# Tuning a nanobody against a DUF1902 protein

The target is a DUF1902 domain-containing protein from Methylococcaceae: MNYPMTLDEKNKITVMLMQALQGAISANFRMVAISLENPIWKLQFVLAEENAIDREEIEDIITEFDALLGRFVKYDVETLISNDKILATEPTTRIVFLRRED

The starting binder is a 120-residue nanobody: EVQLVESGGGLVQAGGSLRLSCAASGFTYGIYRGYWYRQAPGKEREWVAAISIIGYTDYADSVKGRFTISRDNSKNTVYLQMNSLKPEDTAVYYCNVIRLGWSPGESEYWGQGTQVTVSS

Backbone model:
Amino acid sequence: MNYPMTLDEKNKITVMLMQALQGAISANFRMVAISLENPIWKLQFVLAEENAIDREEIEDIITEFDALLGRFVKYDVETLISNDKILATEPTTRIVFLRRED
Amino acid sequence: EVQLVESGGGLVQAGGSLRLSCAASGFTYGIYRGYWYRQAPGKEREWVAAISIIGYTDYADSVKGRFTISRDNSKNTVYLQMNSLKPEDTAVYYCNVIRLGWSPGESEYWGQGTQVTVSS
């Protein structure tokens, strides 16, 4: 049975993802977010258009994040290609990057 | 297309060792998380071990200290070293791989299974 994470633990994990993003964000990235719901975390990437180089950068981000975690953690990663308006996110979703748009 | 092929199963006496391999082919790009599961006759499939993208591991309590999951990224292969085997470890062992950053229908793969039989 997993115990609830503290705010401090959630903040540390969020910062790890922020650190993993350094140098990887291109103009094509619209949003990067993390949901820390038990039992499976979810990383979300939204790109404006499909791009092979940006896909490789996403893999590098995930690899660095995995290294920073320092232990086995089960998480999923979703990459969405979309130009729909980014509306609301769930209250437990933490946006670590949001591109300025019109 | 990703294909997973398990090997290394067989018959071994209690106290013995076996090393299972799970080789992935058709992987052109991507990062993945690896798992081993097992299923004994008449029982539900159960999780055995997991390994993260860079090699952090986790184990079911029943195998901690006896089994070791590892990976060799240059060979696209996940291993399960099984030591101090017990008759209770007798099962078909399955490799499961999750590719990260891909659509759900294209992200999870299972091998065909390899039989491990531990005699007393």
């Amino acid at each position: 049975m997993n115990y609830p994470m503290t705010l401090d633990e959630k903040n540390k994990i969020t910062v790890m993802l922020m650190q993993a993003l350094q140098g990887a964000i291109s103009a094509n990235f619209r949003m990067v977010a993390i949901s820390l719901e038990n039992p499976i975390w979810k990383l979300q990437f939204v790109l404006a258009e499909e791009n092979a180089i940006d896909r490789e950068e996403i893999e590098d981000i995930i690899t660095e994040f995995d290294a920073l975690l320092g232990r086995f953690v089960k998480y999923d990663v979703e990459t969405l290609i979309s130009n729909d308006k980014i509306l609301a996110t769930e209250p437990t979703t933490r946006i670590v990057f949001l591109r300025r748009e019109d | 297309e990703v294909q997973l092929v398990e090997s290394g199963g067989g018959l071994v006496q209690a106290g013995g060792s076996l090393r299972l391999s799970c080789a992935a082919s058709g992987f052109t790009y991507g990062i993945y998380r690896g798992y081993w599961y097992r299923q004994a006759p008449g029982k539900e499939r159960e999780w055995v071990a997991a390994i993260s993208i860079i090699g952090y591991t986790d184990y079911a309590d029943s195998v901690k200290g006896r089994f070791t999951i590892s990976r060799d990224n240059s060979k696209n292969t996940v291993y399960l070293q099984m030591n101090s085997l017990k008759p209770e470890d007798t099962a078909v062992y399955y490799c499961n791989v999750i590719r990260l950053g891909w659509s759900p229908g294209e992200s999870e793969y299972w091998g065909q299974g390899t039989q491990v039989t531990v005699s007393s």

All structures and binding changes here are a computational model's predictions, not observations. Numbering runs sequentially along each chain, without an antibody scheme.

The site spans a target helix (R55, E59, I62, T63, D66, A67), a loop (G70 to K74) and a strand (Y75 to T79). At the start, the binder's CDR1 and CDR2 surround target F72, CDR2 also grips the helix, and CDR3 reaches the strand. Each design modifies the current lead, initially the starting nanobody.

## R33->W/I54->V/Y56->K

Q: Would R33->W/I54->V/Y56->K hurt how this binder sticks?

A: Yes, it's predicted to hurt badly. In the lead, R33 forms a salt bridge with target D76, I54 rests on the helix, and Y56 covers target A67 and G70 to F72. The variant has no reliable pose, so we can't tell which replacement is responsible.

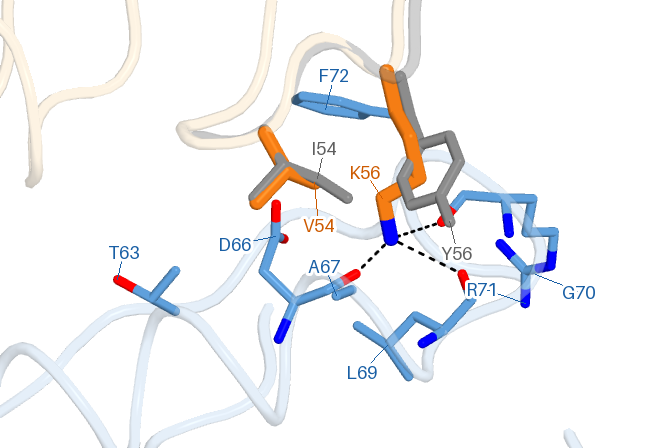
Y56->K and I54->V near target D66, A67 and F72, with old side chains gray, new ones orange and target residues blue. Each close-up shows one of several predicted models, with close polar atoms joined by dashes; the text goes by what most predictions agree on, which may be fewer bonds.

## S52->N/Y56->E/D58->Q

Q: Does S52->N/Y56->E/D58->Q tend to improve or spoil binding?

A: It's expected to spoil it severely. All three original CDR2 residues touch target F72, and S52 hydrogen-bonds to target D66. No convincing complex emerges. Trading an aromatic ring for a negative charge beside F72 is one plausible cause.

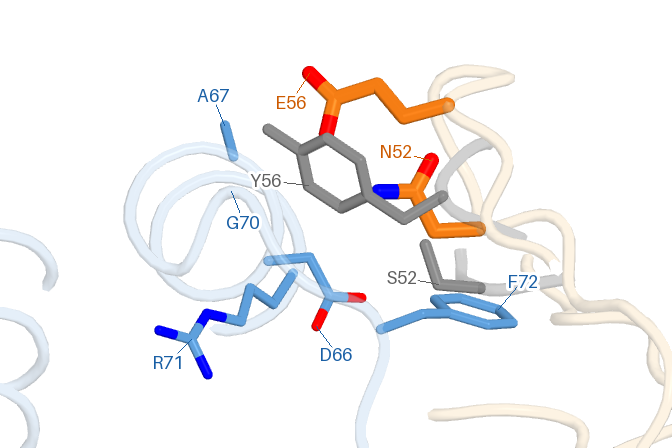
Y56->E and S52->N near target D66, A67 and F72.

## I98->L

Q: How does I98->L compare with the current lead?

A: It probably underperforms. In CDR3, I98 has no steady target contact, while leucine grazes target Y75 and D76. Binder R33 also loses its salt bridge to D76, so the cost may come from disturbing that arginine for little in return.

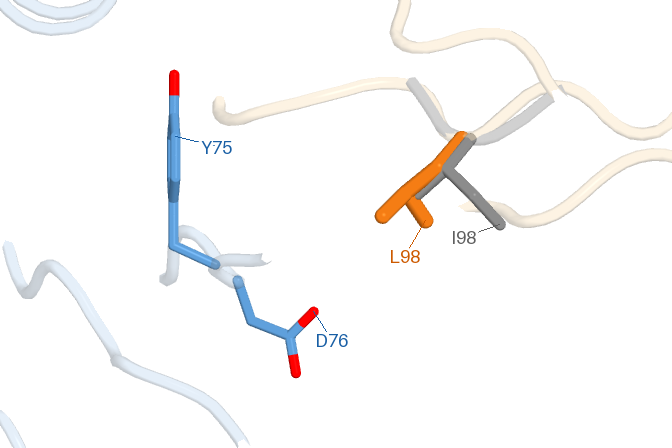
I98->L beside target Y75 and D76.

## R33->Q

Q: Could R33->Q weaken the interaction?

A: Unlikely; it's predicted to strengthen it, and this becomes the current lead. Glutamine keeps this CDR1 position against target F72, gives up the D76 salt bridge, and hydrogen-bonds to the backbone of target V73 instead of Y75.

Meanwhile, binder L100 gains contact with target I62, and the backbone of binder G101 bonds to target V77 and T79. The shorter, neutral side chain may let CDR3 settle against the strand. An exposed salt bridge competes with water and can be worth less than it looks.

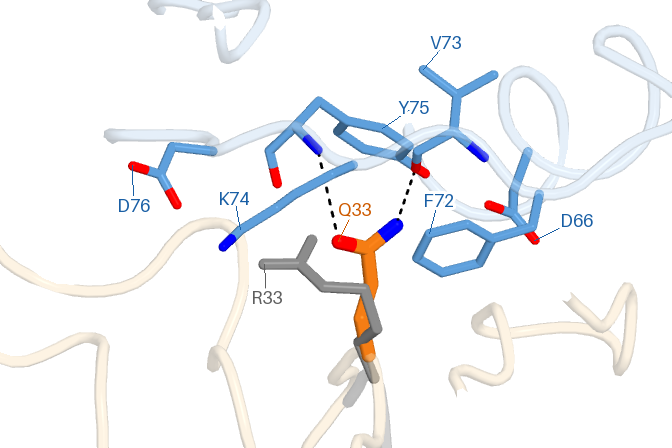
R33->Q among target F72, V73, Y75 and D76.

## I31->V/I53->V/I98->L

Q: Would I31->V/I53->V/I98->L hurt binding?

A: No, it's predicted to help, and all three changes join Q33 in the current lead. In CDR1, V31 keeps contact with target I62 but lets go of E59. In CDR2, V53 shifts from target I62 to T63 while keeping its backbone bond to D66. L98 now rests against target D76, which isoleucine only brushed.

No change can claim the credit alone. Still, leucine is no longer an obvious liability, perhaps because there is no R33 to disturb.

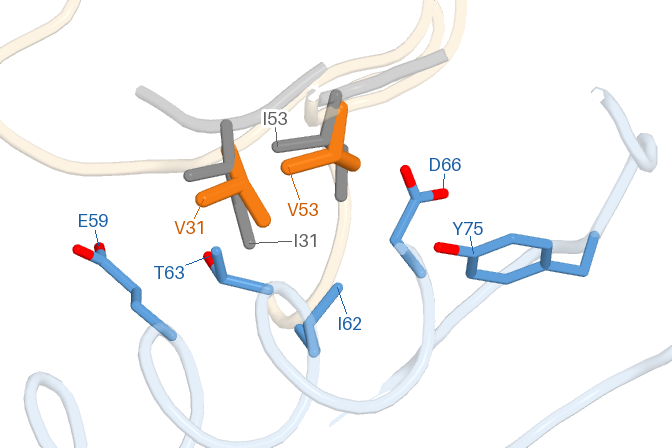
I53->V and I31->V near target E59, I62, T63 and D66.

## Q33->Y/V53->F/Y56->R

Q: Does Q33->Y/V53->F/Y56->R improve or spoil binding?

A: The prediction is that it spoils it badly. Rings replace Q33, which bonds to the target loop, and V53, which sits against the helix, while arginine replaces the ring beside target F72. Crowding seems possible, but there is no dependable pose to check.

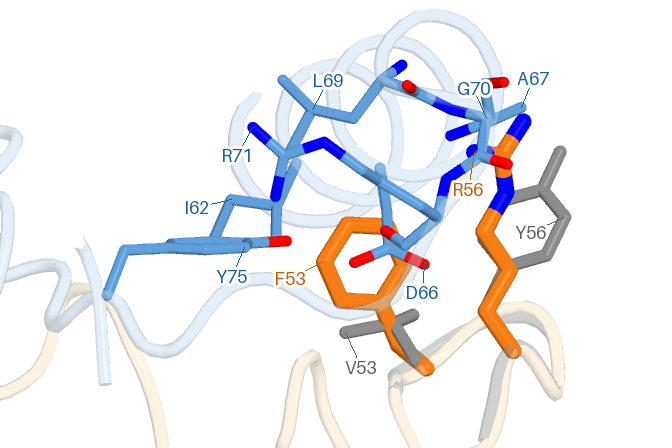
Y56->R and V53->F laid onto the lead's pose, near target D66, A67 and R71.

## V53->K/D58->T/L100->R

Q: How does V53->K/D58->T/L100->R measure up?

A: It probably falls far below the lead, and the model can't place it reliably. L100 normally nestles among target I62, Y75, D76 and V77, V53 meets the helix, and D58 borders target F72. Although the site has several acids, long cations may be poor substitutes for compact hydrophobic groups.

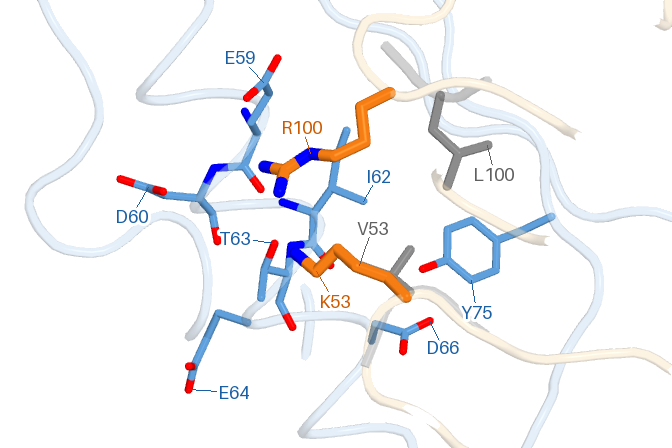
L100->R and V53->K laid onto the lead's pose, near target I62, D66 and Y75.

## Y56->F/S103->G/S107->N

Q: Could Y56->F/S103->G/S107->N weaken the interaction?

A: Unlikely; predicted binding stays similar, and the lead is kept. F56 still covers target G70 to F72 but loses tyrosine's contact and hydrogen bond with A67. The two CDR3 positions only skim the target before and after, and binder P104 slips off target E78. These seem to be affordable losses.

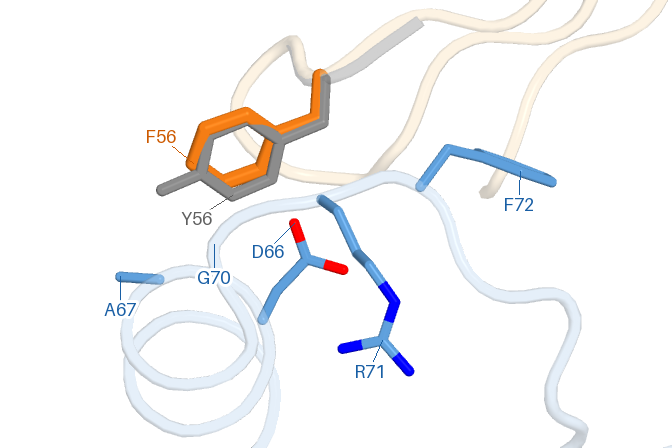
Y56->F beside target A67, G70, R71 and F72.

## Y35->W/A50->V/I51->L

Q: Would Y35->W/A50->V/I51->L hurt binding?

A: Yes, it's predicted to hurt greatly, with no trustworthy pose. Binder Y35 and A50 both contact target F72, while I51 hardly reaches it. Enlarging two walls of that pocket may leave too little room for the target's ring.

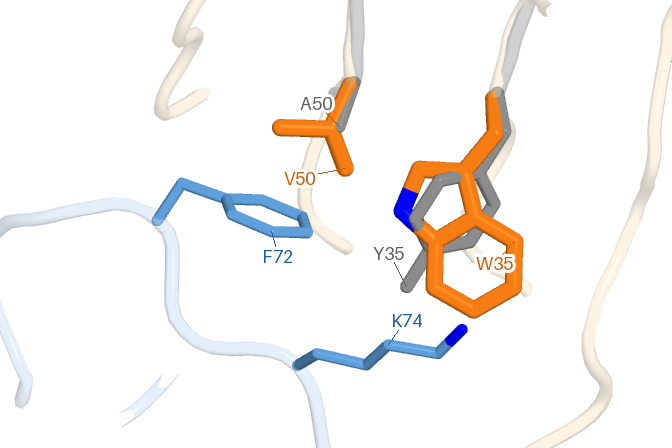
Y35->W and A50->V laid onto the lead's pose, beside target F72 and K74.

## S52->W/I54->W/G101->M

Q: Does S52->W/I54->W/G101->M improve or spoil binding?

A: It's expected to spoil it severely. In the lead, the S52 hydroxyl and I54 backbone bond to target D66, and G101 lies along the target strand. Every replacement adds bulk at a close contact, which could explain why no clear binding mode appears.

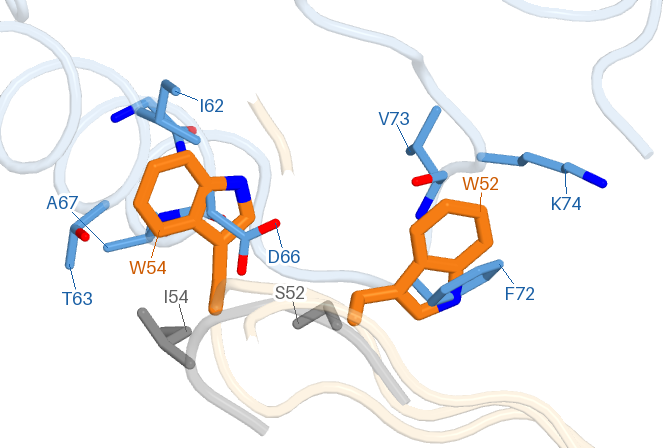
I54->W and S52->W laid onto the lead's pose, near target D66, A67 and F72.

## Y35->F/P104->Q/G105->R

Q: How does Y35->F/P104->Q/G105->R compare with the lead?

A: It probably matches the lead, which stays. F35 keeps tyrosine's contacts with target F72 and K74, suggesting the ring matters more than the hydroxyl. In CDR3, Q104 loosens its hold on target E78, R105 loses glycine's faint contact there, and binder W102 drops its backbone bond to target T79. This stretch appears forgiving.

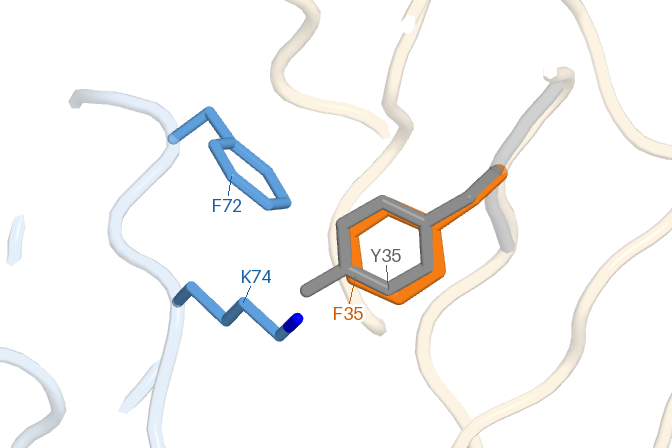
Y35->F beside target F72 and K74.

## V53->F/L98->Y/G101->R

Q: Could V53->F/L98->Y/G101->R weaken the interaction?

A: Yes, it likely weakens it greatly. R101 gains a salt bridge to target D76 and bonds to the strand's backbone, and Y98 still touches D76. But F53 only grazes the helix, binder S52 and I54 lose their bonds to target D66, and binder Y56 loses its bond to A67. The new charge pair apparently can't make up for a loosened CDR2.

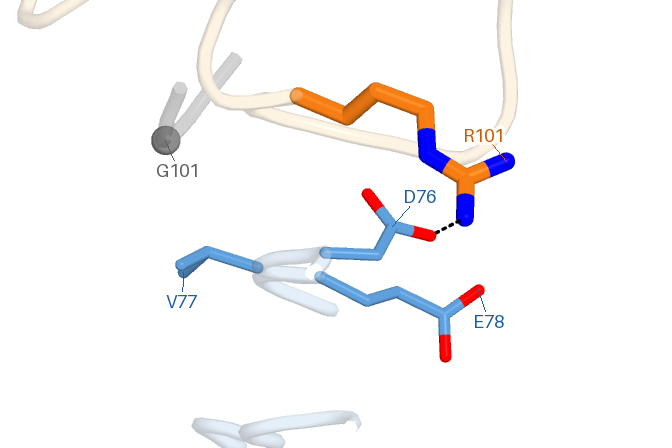
G101->R near target D76, V77 and E78, with the lead laid onto the new pose.

## I51->Y/I54->G/L98->I

Q: Would I51->Y/I54->G/L98->I hurt binding?

A: Yes, a large loss is predicted. G54 keeps its backbone bond to target D66 but has no side chain to cover T63, D66 and A67. Binder V53 and Y56 also lose their bonds to the helix. Y51 remains marginal, and I98 only brushes the target. The weakened helix grip is a plausible cause.

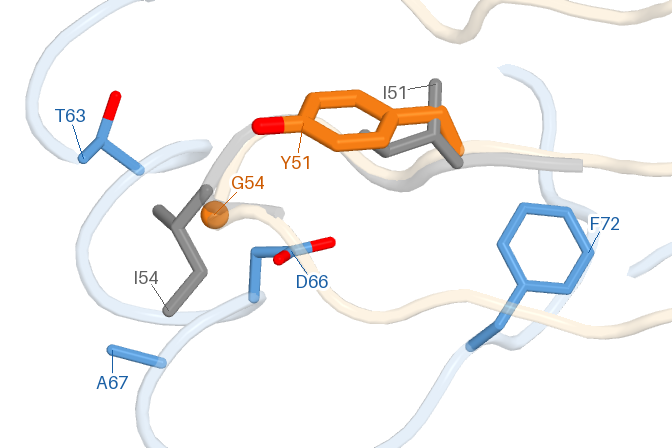
I54->G and I51->Y near target T63, D66, A67 and F72.

## G101->F

Q: Does G101->F improve or spoil binding?

A: On its own, it's predicted to spoil it badly. Glycine's backbone bonds to target R55, V77 and T79, and phenylalanine keeps only the T79 bond. Binder L100 and P104 also lose contact with target D76 and E78, respectively. Glycine's small size and flexibility probably let CDR3 fit here, consistent with the poor designs carrying M101 and R101.

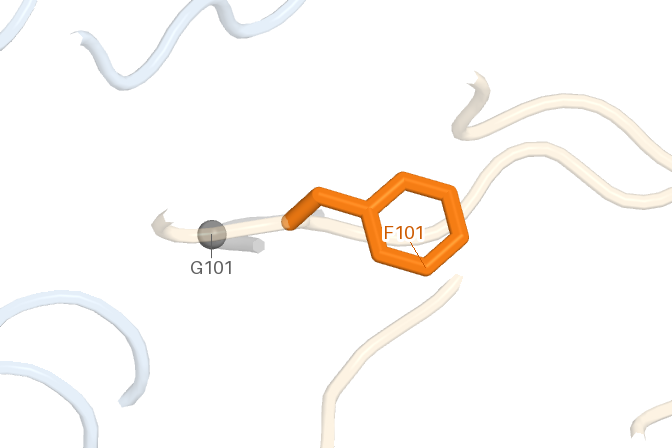
G101->F with the lead laid onto the new pose, where no target residue is close enough to draw.

## Y29->M/G30->D/R99->S

Q: How does Y29->M/G30->D/R99->S fare against the lead?

A: It probably underperforms by a wide margin, and the modelled pose changes. In CDR1, Y29's light touch and G30's backbone bond to target E59 both vanish. Position 99, formerly grazing target D76, now bonds through its backbone to target Q44, outside the original site. Repulsion between binder D30 and target E59 may contribute.

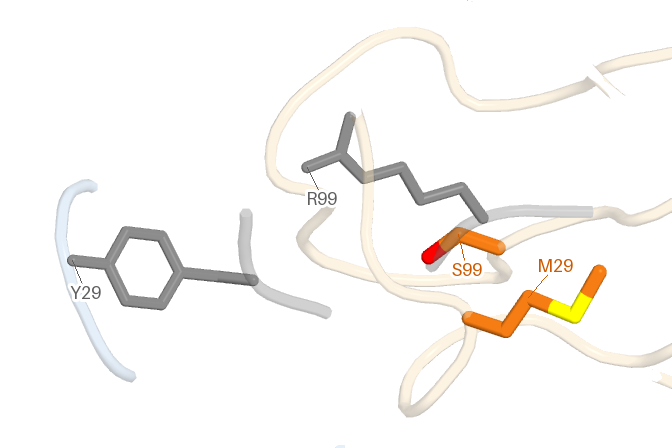
R99->S and Y29->M with the lead laid onto the new pose, where no target residue is close enough to draw.

## Y35->W/A50->I/I54->W

Q: Could Y35->W/A50->I/I54->W weaken the interaction?

A: Yes, it likely weakens it sharply, and no credible pose is found. Binder positions 35 and 50 again grow around target F72, while tryptophan replaces I54 against the helix. Overfilling is a reasonable guess, though none of these changes is tested alone.

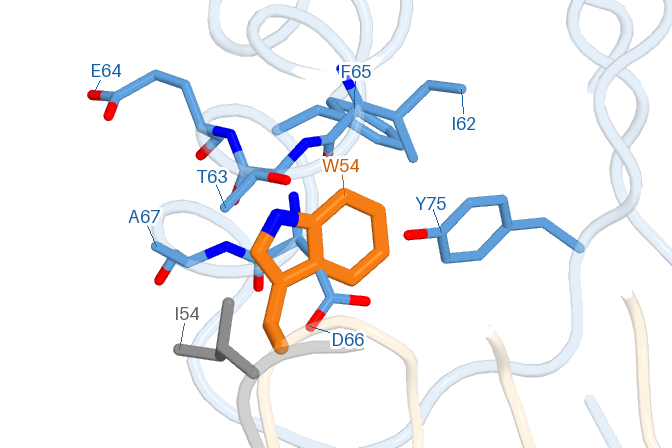
I54->W laid onto the lead's pose, near target T63, D66 and A67.

## Y56->F

Q: Would Y56->F alone hurt binding?

A: No, the model suggests no real effect, so the lead keeps tyrosine. The ring still lies against target G70, R71 and F72, while the A67 contacts and binder G30's bond to target E59 disappear. The hydroxyl looks dispensable, whereas every design with a charged residue here fares poorly, albeit alongside other changes.

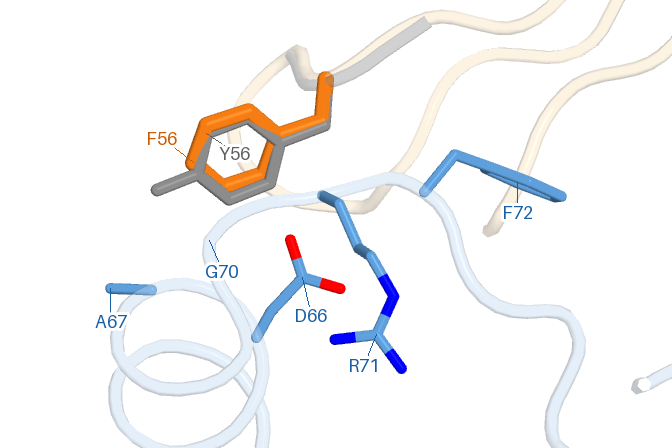
Y56->F near target A67, G70, R71 and F72.

## Y29->F/I54->G/S103->N

Q: Does Y29->F/I54->G/S103->N improve or spoil binding?

A: It's predicted to spoil it severely, leaving the pose uncertain. Binder Y29 and S103 scarcely meet the target, while I54 covers target T63, D66 and A67. That makes the missing isoleucine the main suspect, as both G54 designs do badly.

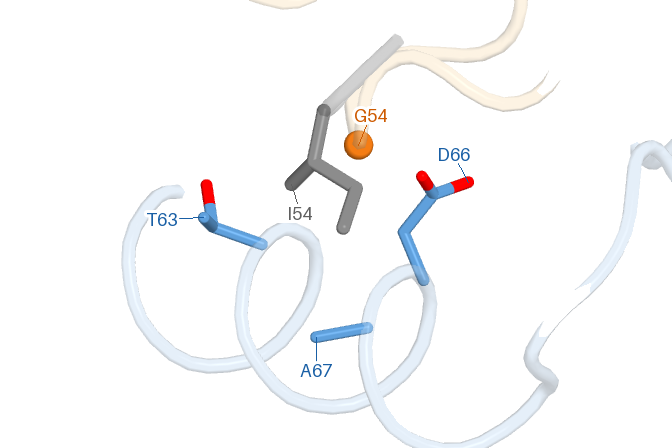
I54->G laid onto the lead's pose, near target T63, D66 and A67.

## The best design

The best design is I31->V/R33->Q/I53->V/I98->L. It has a confidently modelled interface and is predicted to bind far better than the start.

Its sequence is: EVQLVESGGGLVQAGGSLRLSCAASGFTYGVYQGYWYRQAPGKEREWVAAISVIGYTDYADSVKGRFTISRDNSKNTVYLQMNSLKPEDTAVYYCNVLRLGWSPGESEYWGQGTQVTVSS

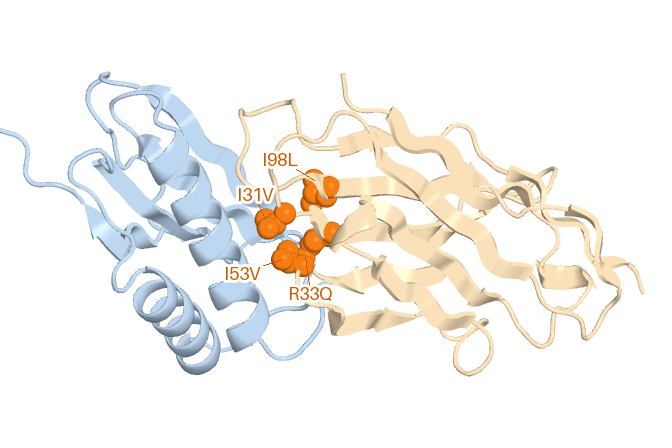
The final complex, with the target pale blue, the binder pale orange and the changed side chains as orange spheres.

## What this target wants

Around target F72, the predictions favor a close-fitting pocket: tyrosine or phenylalanine at binder positions 35 and 56, small A50 and S52, and D58 at the edge. At binder position 33, they prefer neutral glutamine, bonded to the target loop's backbone, over arginine.

Along the target helix, they favor modest hydrophobic side chains, namely binder V31, V53 and I54, with S52 and the CDR2 backbone bonding to target D66. Along the strand, they favor binder L98 and L100, plus glycine at 101 for close backbone pairing. Binder positions 103 to 105 and 107 seem more tolerant.

The clearest thing to avoid is a bulky side chain at binder position 101. Evidence from combined changes also argues against enlarging 50 or 52 to 54, stripping 54 to glycine, and putting charges at 53, 56 or 100. In these predictions, a snug fit and backbone hydrogen bonds appear to matter more than salt bridges to the target's acids.